# Side-chain preferences of a nanobody modelled against ribosomal protein bL17

The target is the bacterial large ribosomal subunit protein bL17: MEHHKKFRKFGRTADYRKAFVWNLTRSLLLHGRIKTTATRAKEIRSFAEKMITRAKRDTLANRRLMLEKFDAKTVKKLFSEIAPLYKERPGGYTRILKWGNRKNDAAAVSIIELVK

The starting binder is a nanobody (VHH) of 123 residues: QVQLVESGGGLAKPGGSLRLSCVATGTIVELLEMGWYRQAPGKDRELVAEILNARYAEYADSVKGRFTISRDDAKNAVYLQMSDLKSEDTAVYYCNIEGLVLEGGIAELQSYWGQGTRVTVSS

This is the structural model for those sequences.
């Protein structure tokens, strides 16, 4: 078996990797559901759940914290539309559904969605 | 269908400049990451530069200070400004765009590759 068929990548900074995950989390919040790799879906879930839990307390401090990472449209949606839906729920605001594997690299694919 | 079209390659002398362009056609709901890769004959494809936004771009050590990546989301485009070209920059350059595309009503993260544009640097 040949183990040499891979893309070579230089190491990304931790900041760059985090920014990518924040961008996908923003996409989940804006679209309600997205399809991506299973690994990425798990990373997004962790961030999204923490963000929704924090946004259930709608304070100036919490809005300012989210504005450091997200645009105003996303922050408004998070606090005004998304978080209120889960006021009575202590967690579990997202669901991951297996979808299969990609043809090219056999990466596991999942849908991540906001519950409801 | 999404298609990527690269342009701007060609012949250059050492110390010269070229500007590569890559434009995506088709329906992309959201552009996430864009980048340039290159492949010299007999070598593996390697990352040259990638960009999430104006704040977050990364470069291979071999091109830092000489190449600049930029993106124009209104045009679905990514660019590579290459300066101070060297013979080791000779390769086929491929653009890569990662974005969300609607598939059956679901935004799916997809990765697209261009066909490549040749850059040759020789004296």
């Amino acid at each position: 078996m040949e183990h040499h068929k891979k893309f070579r990548k230089f190491g990304r900074t931790a900041d760059y990797r985090k920014a990518f995950v924040w961008n996908l989390t923003r996409s989940l919040l804006l679209h309600g559901r997205i399809k991506t790799t299973a690994t990425r879906a798990k990373e997004i879930r962790s961030f999204a759940e923490k963000m929704i839990t924090r946004a259930k307390r709608d304070t100036l401090a919490n809005r300012r914290l989210m504005l450091e990472k997200f645009d105003a449209k996303t922050v408004k949606k998070l606090f005004s539309e998304i978080a209120p839906l889960y006021k009575e729920r202590p967690g579990g605001y997202t669901r991951i559904l297996k979808w299969g594997n990609r043809k090219n690299d056999a990466a596991a694919v999942s849908i991540i969605e906001l519950v409801k | 269908q999404v298609q990527l079209v690269e342009s701007g390659g060609g012949l250059a002398k050492p110390g010269g400049s070229l500007r590569l362009s890559c434009v995506a056609t088709g329906t992309i709901v959201e552009l996430l990451e864009m980048g340039w890769y290159r492949q010299a004959p007999g070598k593996d494809r390697e990352l040259v530069a990638e960009i999430l936004n104006a704040r977050y771009a990364e470069y291979a050590d071999s091109v830092k200070g000489r190449f600049t990546i930029s993106r124009d989301d209104a045009k679905n485009a990514v660019y590579l400004q290459m300066s101070d070209l060297k013979s080791e920059d000779t390769a086929v350059y491929y653009c890569n765009i990662e974005g969300l595309v609607l598939e059956g009503g679901i935004a799916e993260l997809q990765s697209y590759w261009g066909q490549g544009t040749r850059v040759t640097v020789s004296s």

Residues are numbered sequentially along each chain, not by an antibody scheme. However plausible they look, all structures and binding effects here are computed rather than measured.

The site combines an exposed hydrophobic surface with many basic residues. The target's loop around R12 and T13 leads into a helix bearing Y16, A19, F20 and L24, with R26, S27 and H31 further along. A strand carrying R33 to T36 follows, and then R40. The binder's CDR2 covers the loop and the start of the helix, CDR1 lies along the helix, and CDR3 pairs with the strand. Each mutant is made from the best design so far, called the baseline, and compared with it.

## The R12–T13 loop and the flanking contacts

If E58K were made, binding would probably be compromised. In CDR2, E58 hydrogen-bonds to the side chain and backbone of target T13 and rests against R12 and Y16. The lysine gives up these contacts and lies against target F10. A positive charge plausibly sits poorly so near R12.

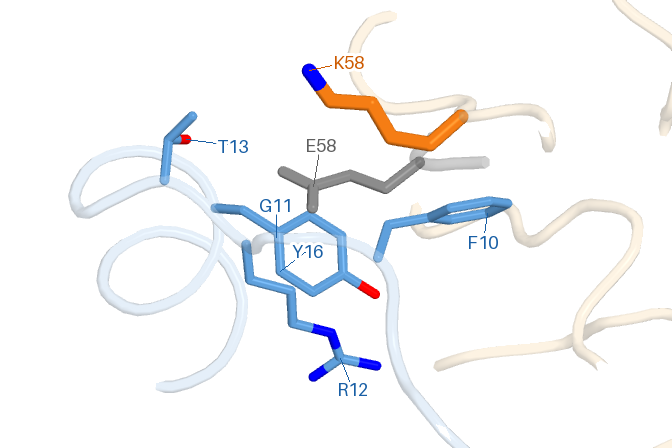
E58K beside target F10, R12, T13 and Y16, with the old side chain gray, the new one orange and the target's residues blue. These views use one predicted model apiece and draw its polar contacts as dashes; a bond that most other predictions lack is treated as absent in the text.

Predicted binding under Y56L+E58D+E98Y is essentially preserved, and the baseline stands. In CDR2, L56 keeps target Y16 but leaves D15 and A19, while the shorter D58 only grazes G11 and R12. In CDR3, Y98 trades a salt bridge with target R40 for contact with K5. Unless these changes offset one another, neither that bridge nor the bonds to T13 are essential.

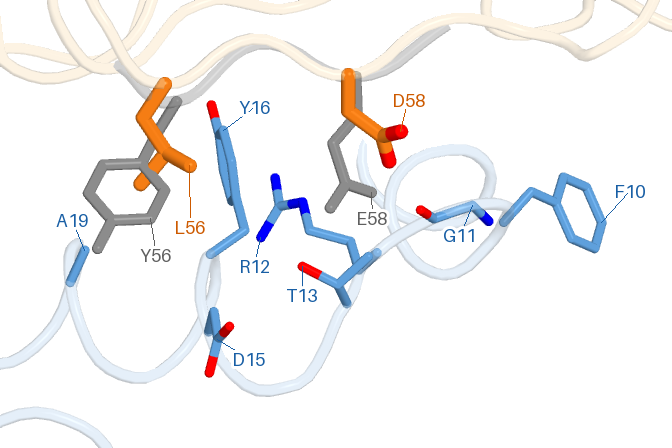
E58D and Y56L near target R12, T13, D15, Y16 and A19.

With A57E+A107E+L109E, predicted affinity falls far below the baseline, and the mutant cannot be placed reliably on the target. A57 in CDR2 hardly reaches target Y16, but A107 and L109 in CDR3 form backbone hydrogen bonds with K35, and L109 covers L24 and T36. Burying a carboxylate at 109 is a likely cost, although the edits cannot be separated.

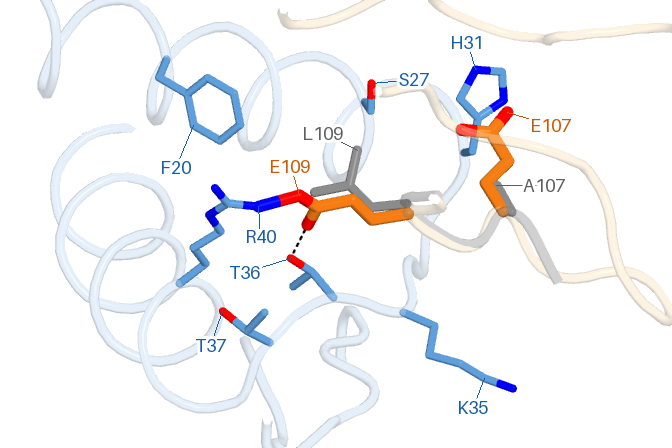
L109E and A107E near target F20, K35, T36 and R40.

The predicted effect of E30D+E33I+E98K on binding is unfavorable. In CDR1, D30 keeps the salt bridge to target R26 and the hydrogen bonds to S27 and H31. I33 still touches target F20 but loses the R12 salt bridge and the Y16 hydrogen bond, and K98 abandons R40. The changes at 33 and 98 are thus the likelier causes.

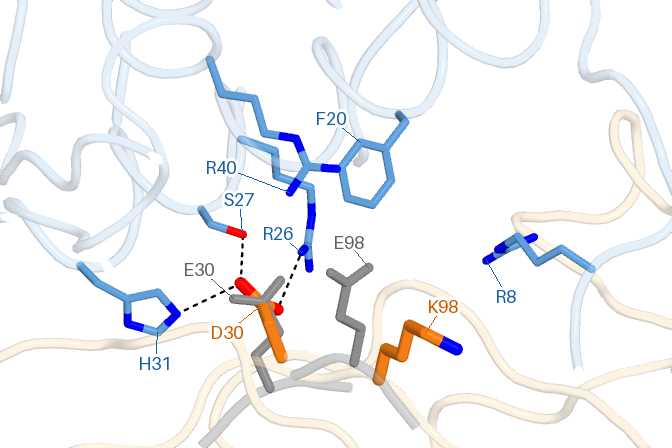
E30D and E98K with target F20, R26, S27, H31 and R40.

## CDR1 and CDR2 along the helix

If L32G+L52D+Y59I were made, binding would probably be severely compromised, and no dependable pose emerges. In the baseline, L32 covers target L24, L52 covers Y16, A19 and F20, and Y59 only brushes F10. Deleting one leucine side chain and putting a charge in place of the other plausibly strips the helix of hydrophobic cover, though no single edit can be blamed.

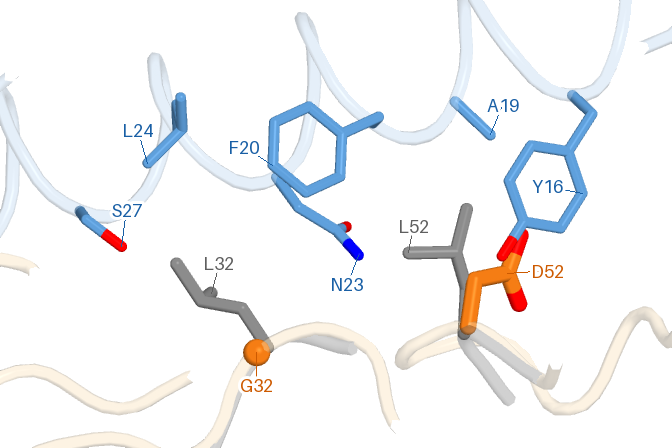
L52D and L32G, laid onto the earlier design's pose, with target Y16, A19, F20 and L24.

Binding under E30S is predicted to be impaired. Serine still hydrogen-bonds to target S27, but cannot form the salt bridge with R26 and no longer reaches H31. Binder E58 also loses its bonds to target T13. Together with the contacts kept by D30, this suggests that the negative charge matters here.

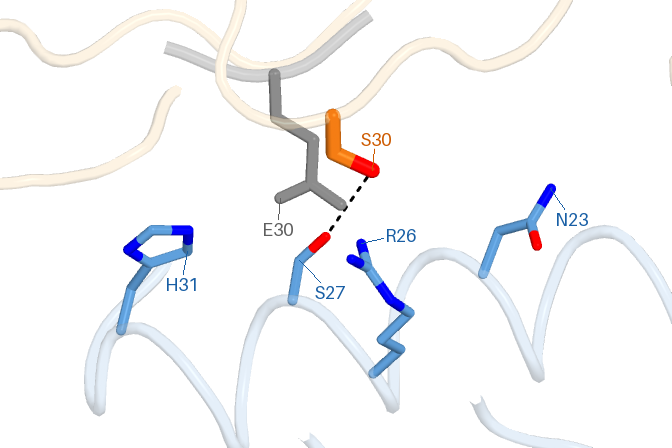
E30S facing target R26, S27 and H31.

With I51F, predicted affinity is greatly diminished, and the complex has no well-defined pose. I51 in CDR2 makes only marginal contact with target Y16, so the contacts do not explain the loss. This position usually faces the nanobody core, where a ring could distort the loop.

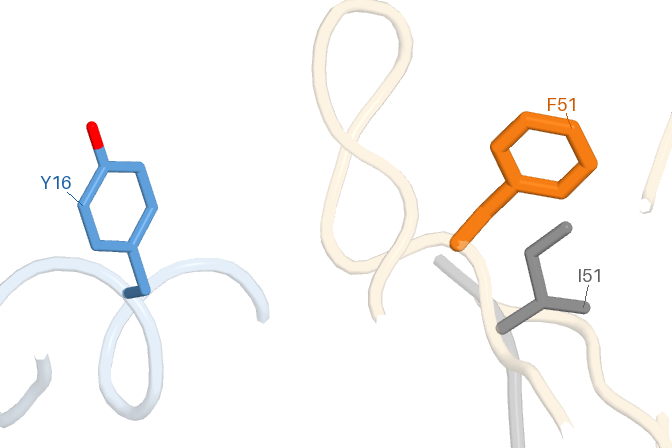
I51F near target Y16.

The predicted effect of L52F is strongly unfavorable, again without a trustworthy pose. L52 fits against target Y16, A19 and F20. Phenylalanine is also hydrophobic, so its larger, rigid ring is the probable difficulty.

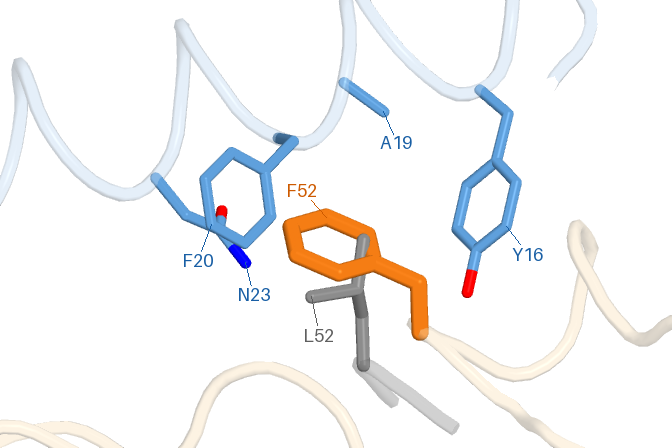
L52F against target Y16, A19, F20 and N23.

If I51L were made, binding would probably be compromised. L51 has no stable contact with the target, while binder E50 loses its salt bridge to target R12 and E58 its bond to the T13 backbone. Since even an isomer is disfavored, the shape of isoleucine may help to position the neighboring CDR2 residues.

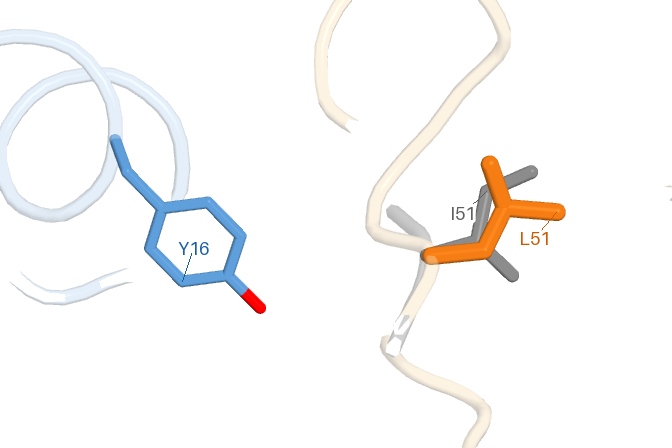
I51L near target Y16.

Binding under E30P is predicted to be severely impaired, and the binder's placement becomes uncertain. Proline offers no polar side chain to target R26, S27 or H31. It also restricts the CDR1 backbone, which may be why it fares worse than serine.

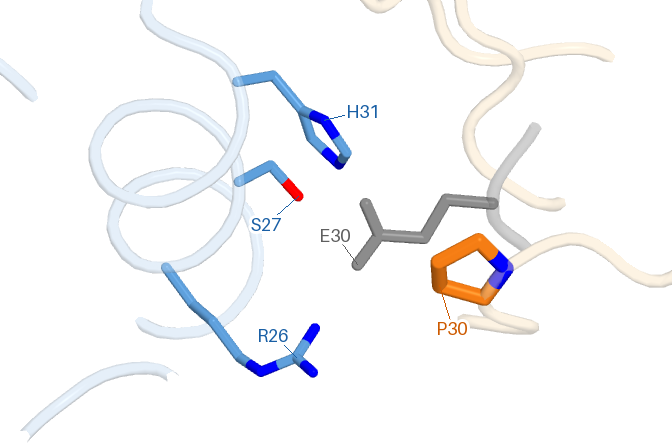
E30P beside target R26, S27 and H31.

With A57I, predicted affinity improves, and this mutant becomes the baseline. Like alanine, isoleucine scarcely contacts target Y16. Elsewhere, the backbone of binder L52 gains a hydrogen bond to Y16, and framework L47 leaves target F10. The benefit seems indirect, perhaps because a β-branched residue steadies the CDR2 strand.

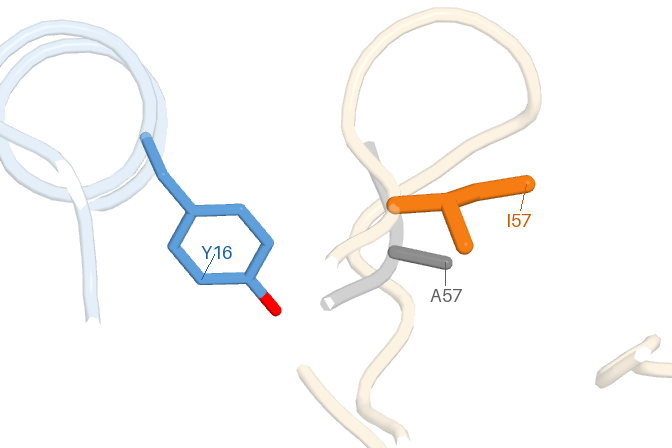
A57I near target Y16.

## The hydrophobic patch and its polar rim

The predicted effect of L109R on binding is unfavorable. In the new baseline, L109 lies against target F20, L24 and T36 and makes a backbone bond to K35. Arginine keeps only F20 and brings its charge close to target R40, and the pose shifts. As the mutant containing L109E also fared poorly, this position appears to need a nonpolar side chain.

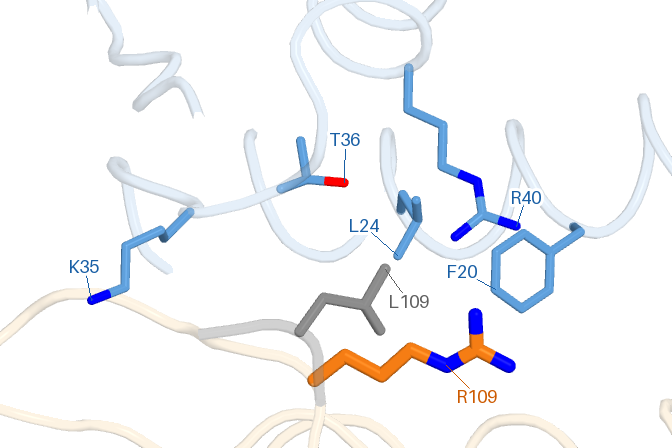
L109R among target F20, L24, K35, T36 and R40.

If Y56H were made, binding would probably be little changed, so the baseline keeps tyrosine. Histidine retains target Y16 and A19 and gives up only D15. In agreement with the earlier mutant containing Y56L, the full tyrosine ring seems dispensable.

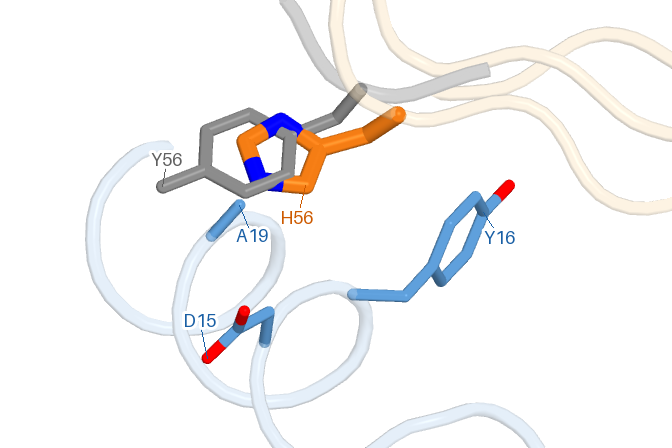
Y56H beside target D15, Y16 and A19.

Binding under E30K is predicted to be severely impaired. The salt bridge with target R26 and the hydrogen bond to S27 disappear, and lysine places a like charge next to R26. Repulsion would explain why reversing the charge costs more than removing it with serine.

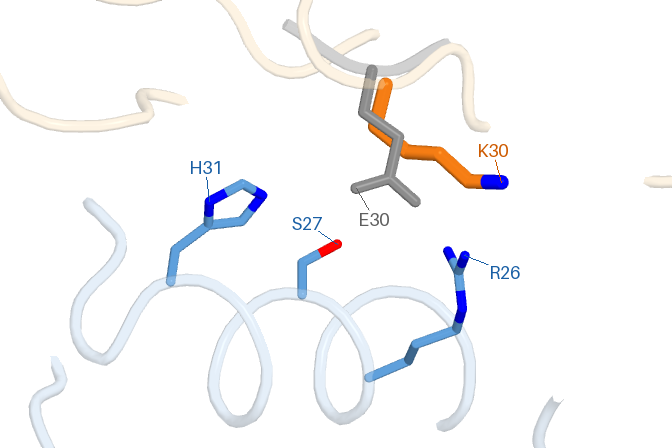
E30K facing target R26, S27 and H31.

With L52I, predicted affinity improves, and the edit joins A57I in the baseline. Isoleucine covers the same target residues, Y16, A19 and F20. The backbone bond to Y16 is lost, as are the contacts of binder L32 with target L24 and of binder E98 with target R40, so the contacts do not account for the gain. Given the results with phenylalanine and aspartate, a compact aliphatic shape may simply fit best.

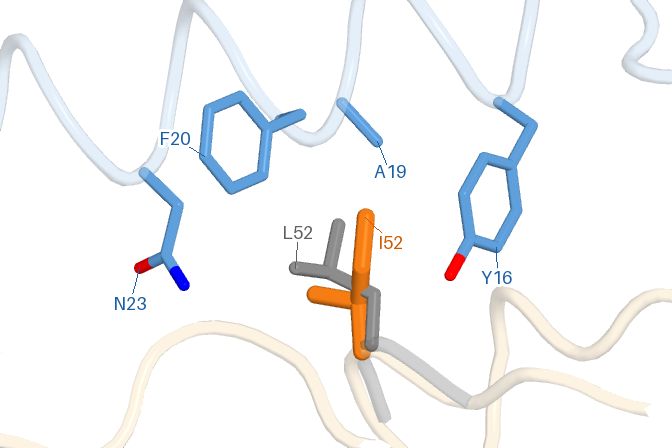
L52I against target Y16, A19, F20 and N23.

The predicted effect of L100F is roughly neutral, and the edit is not kept. L100 in CDR3 only skims target S27 and H31, whereas phenylalanine settles against L24, S27 and I34. Binder L32 also contacts target F20 and L24, and E98 recovers its bridge to R40. A fuller interface evidently need not mean stronger predicted binding.

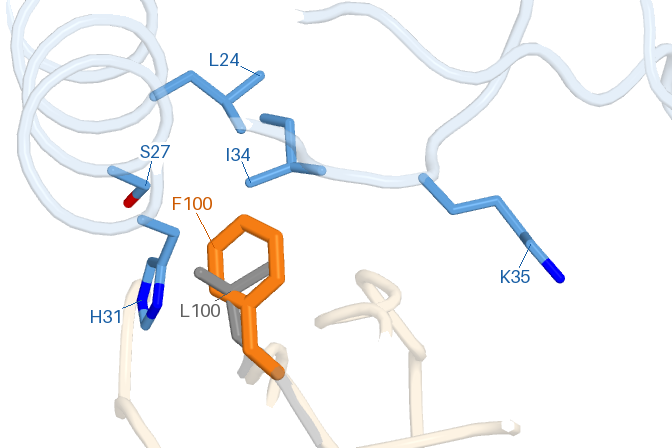
L100F with target L24, S27, H31 and I34.

If L32S were made, binding would probably be compromised. In this baseline L32 rests on target N23, and serine replaces that contact with a hydrogen bond, while binder I106 loses target I34. A small polar group probably cannot make up for leucine's nonpolar surface.

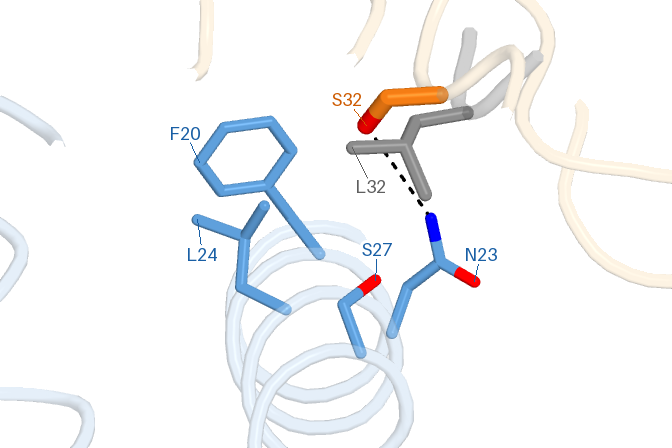
L32S near target F20, N23, L24 and S27.

Binding under L32H+Y56E+E58W is predicted to be severely impaired. H32 touches target N23 and L24 and hydrogen-bonds to S27, but E56 keeps only A19, and W58 exchanges T13 and Y16 for R12. Binder E33 also stops packing against target Y16. Poorer cover of Y16 and the lost acid near R12 may both contribute, though the edits are not tested separately.

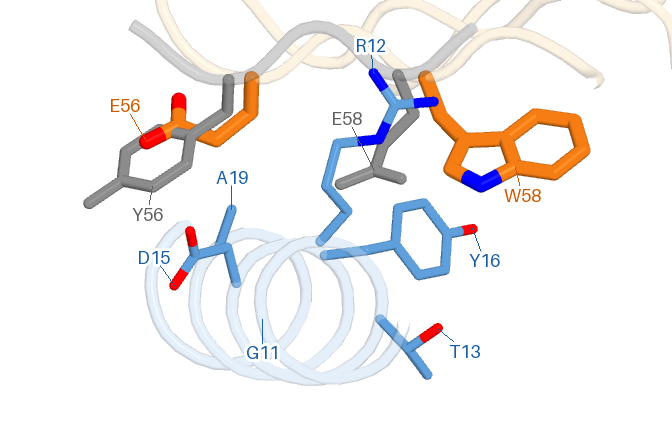
E58W and Y56E near target R12, T13, D15, Y16 and A19.

## CDR3 and the R33–T36 strand

With I106L+A107P+E108D, predicted affinity improves, and all three edits enter the baseline. L106 extends the contacts with target R33 and I34 to K35 and I111. P107 keeps the backbone bond to target K35 and adds contact with H31 and I34, and D108 forms salt bridges with R102 as well as K35. Proline may stiffen the loop while its neighbors fit the strand more closely, but the credit belongs to the set.

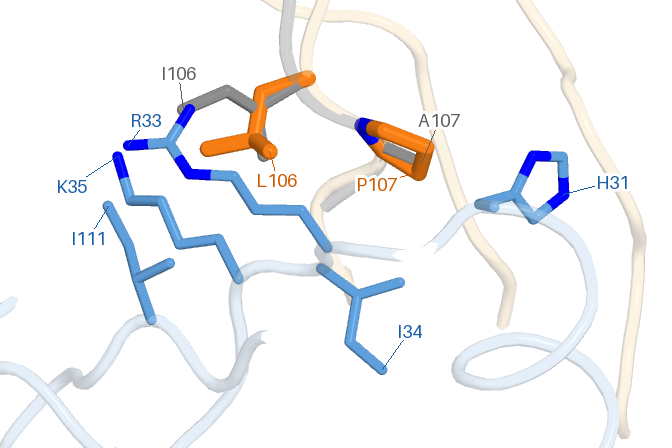
I106L and A107P along target H31, R33, I34, K35 and I111.

## What the target wants from a binder

The best design overall carries L52I+A57I+I106L+A107P+E108D. It is predicted to bind far better than the starting nanobody, and its interface is modelled with confidence.

Its sequence is: QVQLVESGGGLAKPGGSLRLSCVATGTIVELLEMGWYRQAPGKDRELVAEIINARYIEYADSVKGRFTISRDDAKNAVYLQMSDLKSEDTAVYYCNIEGLVLEGGLPDLQSYWGQGTRVTVSS

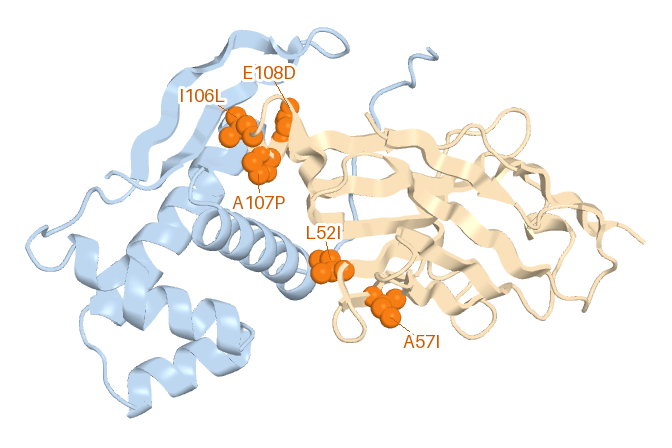
The whole final complex, with the target pale blue, the binder pale orange and the side chains that differ from the start as orange spheres.

The predictions favor a nonpolar center with acidic edges. Binder L32, I52 and L109 cover the target's Y16, A19, F20 and L24, and medium-sized aliphatic side chains suit all three positions. Around them, the binder needs an acid at 30 for target R26, and it retains E33 and E50 for R12 and an acid at 58 beside the R12–T13 loop. Along the target strand, the favored combination is L106, P107 and D108, with backbone pairing to K35 intact. Isoleucine is preferred at binder positions 51 and 57, apparently for its effect on CDR2 rather than for direct contact. Positions 56, 98 and 100 tolerate some variation.

The predictions disfavor positive charges at binder positions 30, 58 and 109, each near a target arginine, as well as proline at 30, phenylalanine at 51 or 52, and serine at 32. Although the target is basic, mutants that put acids against its hydrophobic patch also fare poorly, so negative charge is best placed where it meets a lysine or arginine at the rim.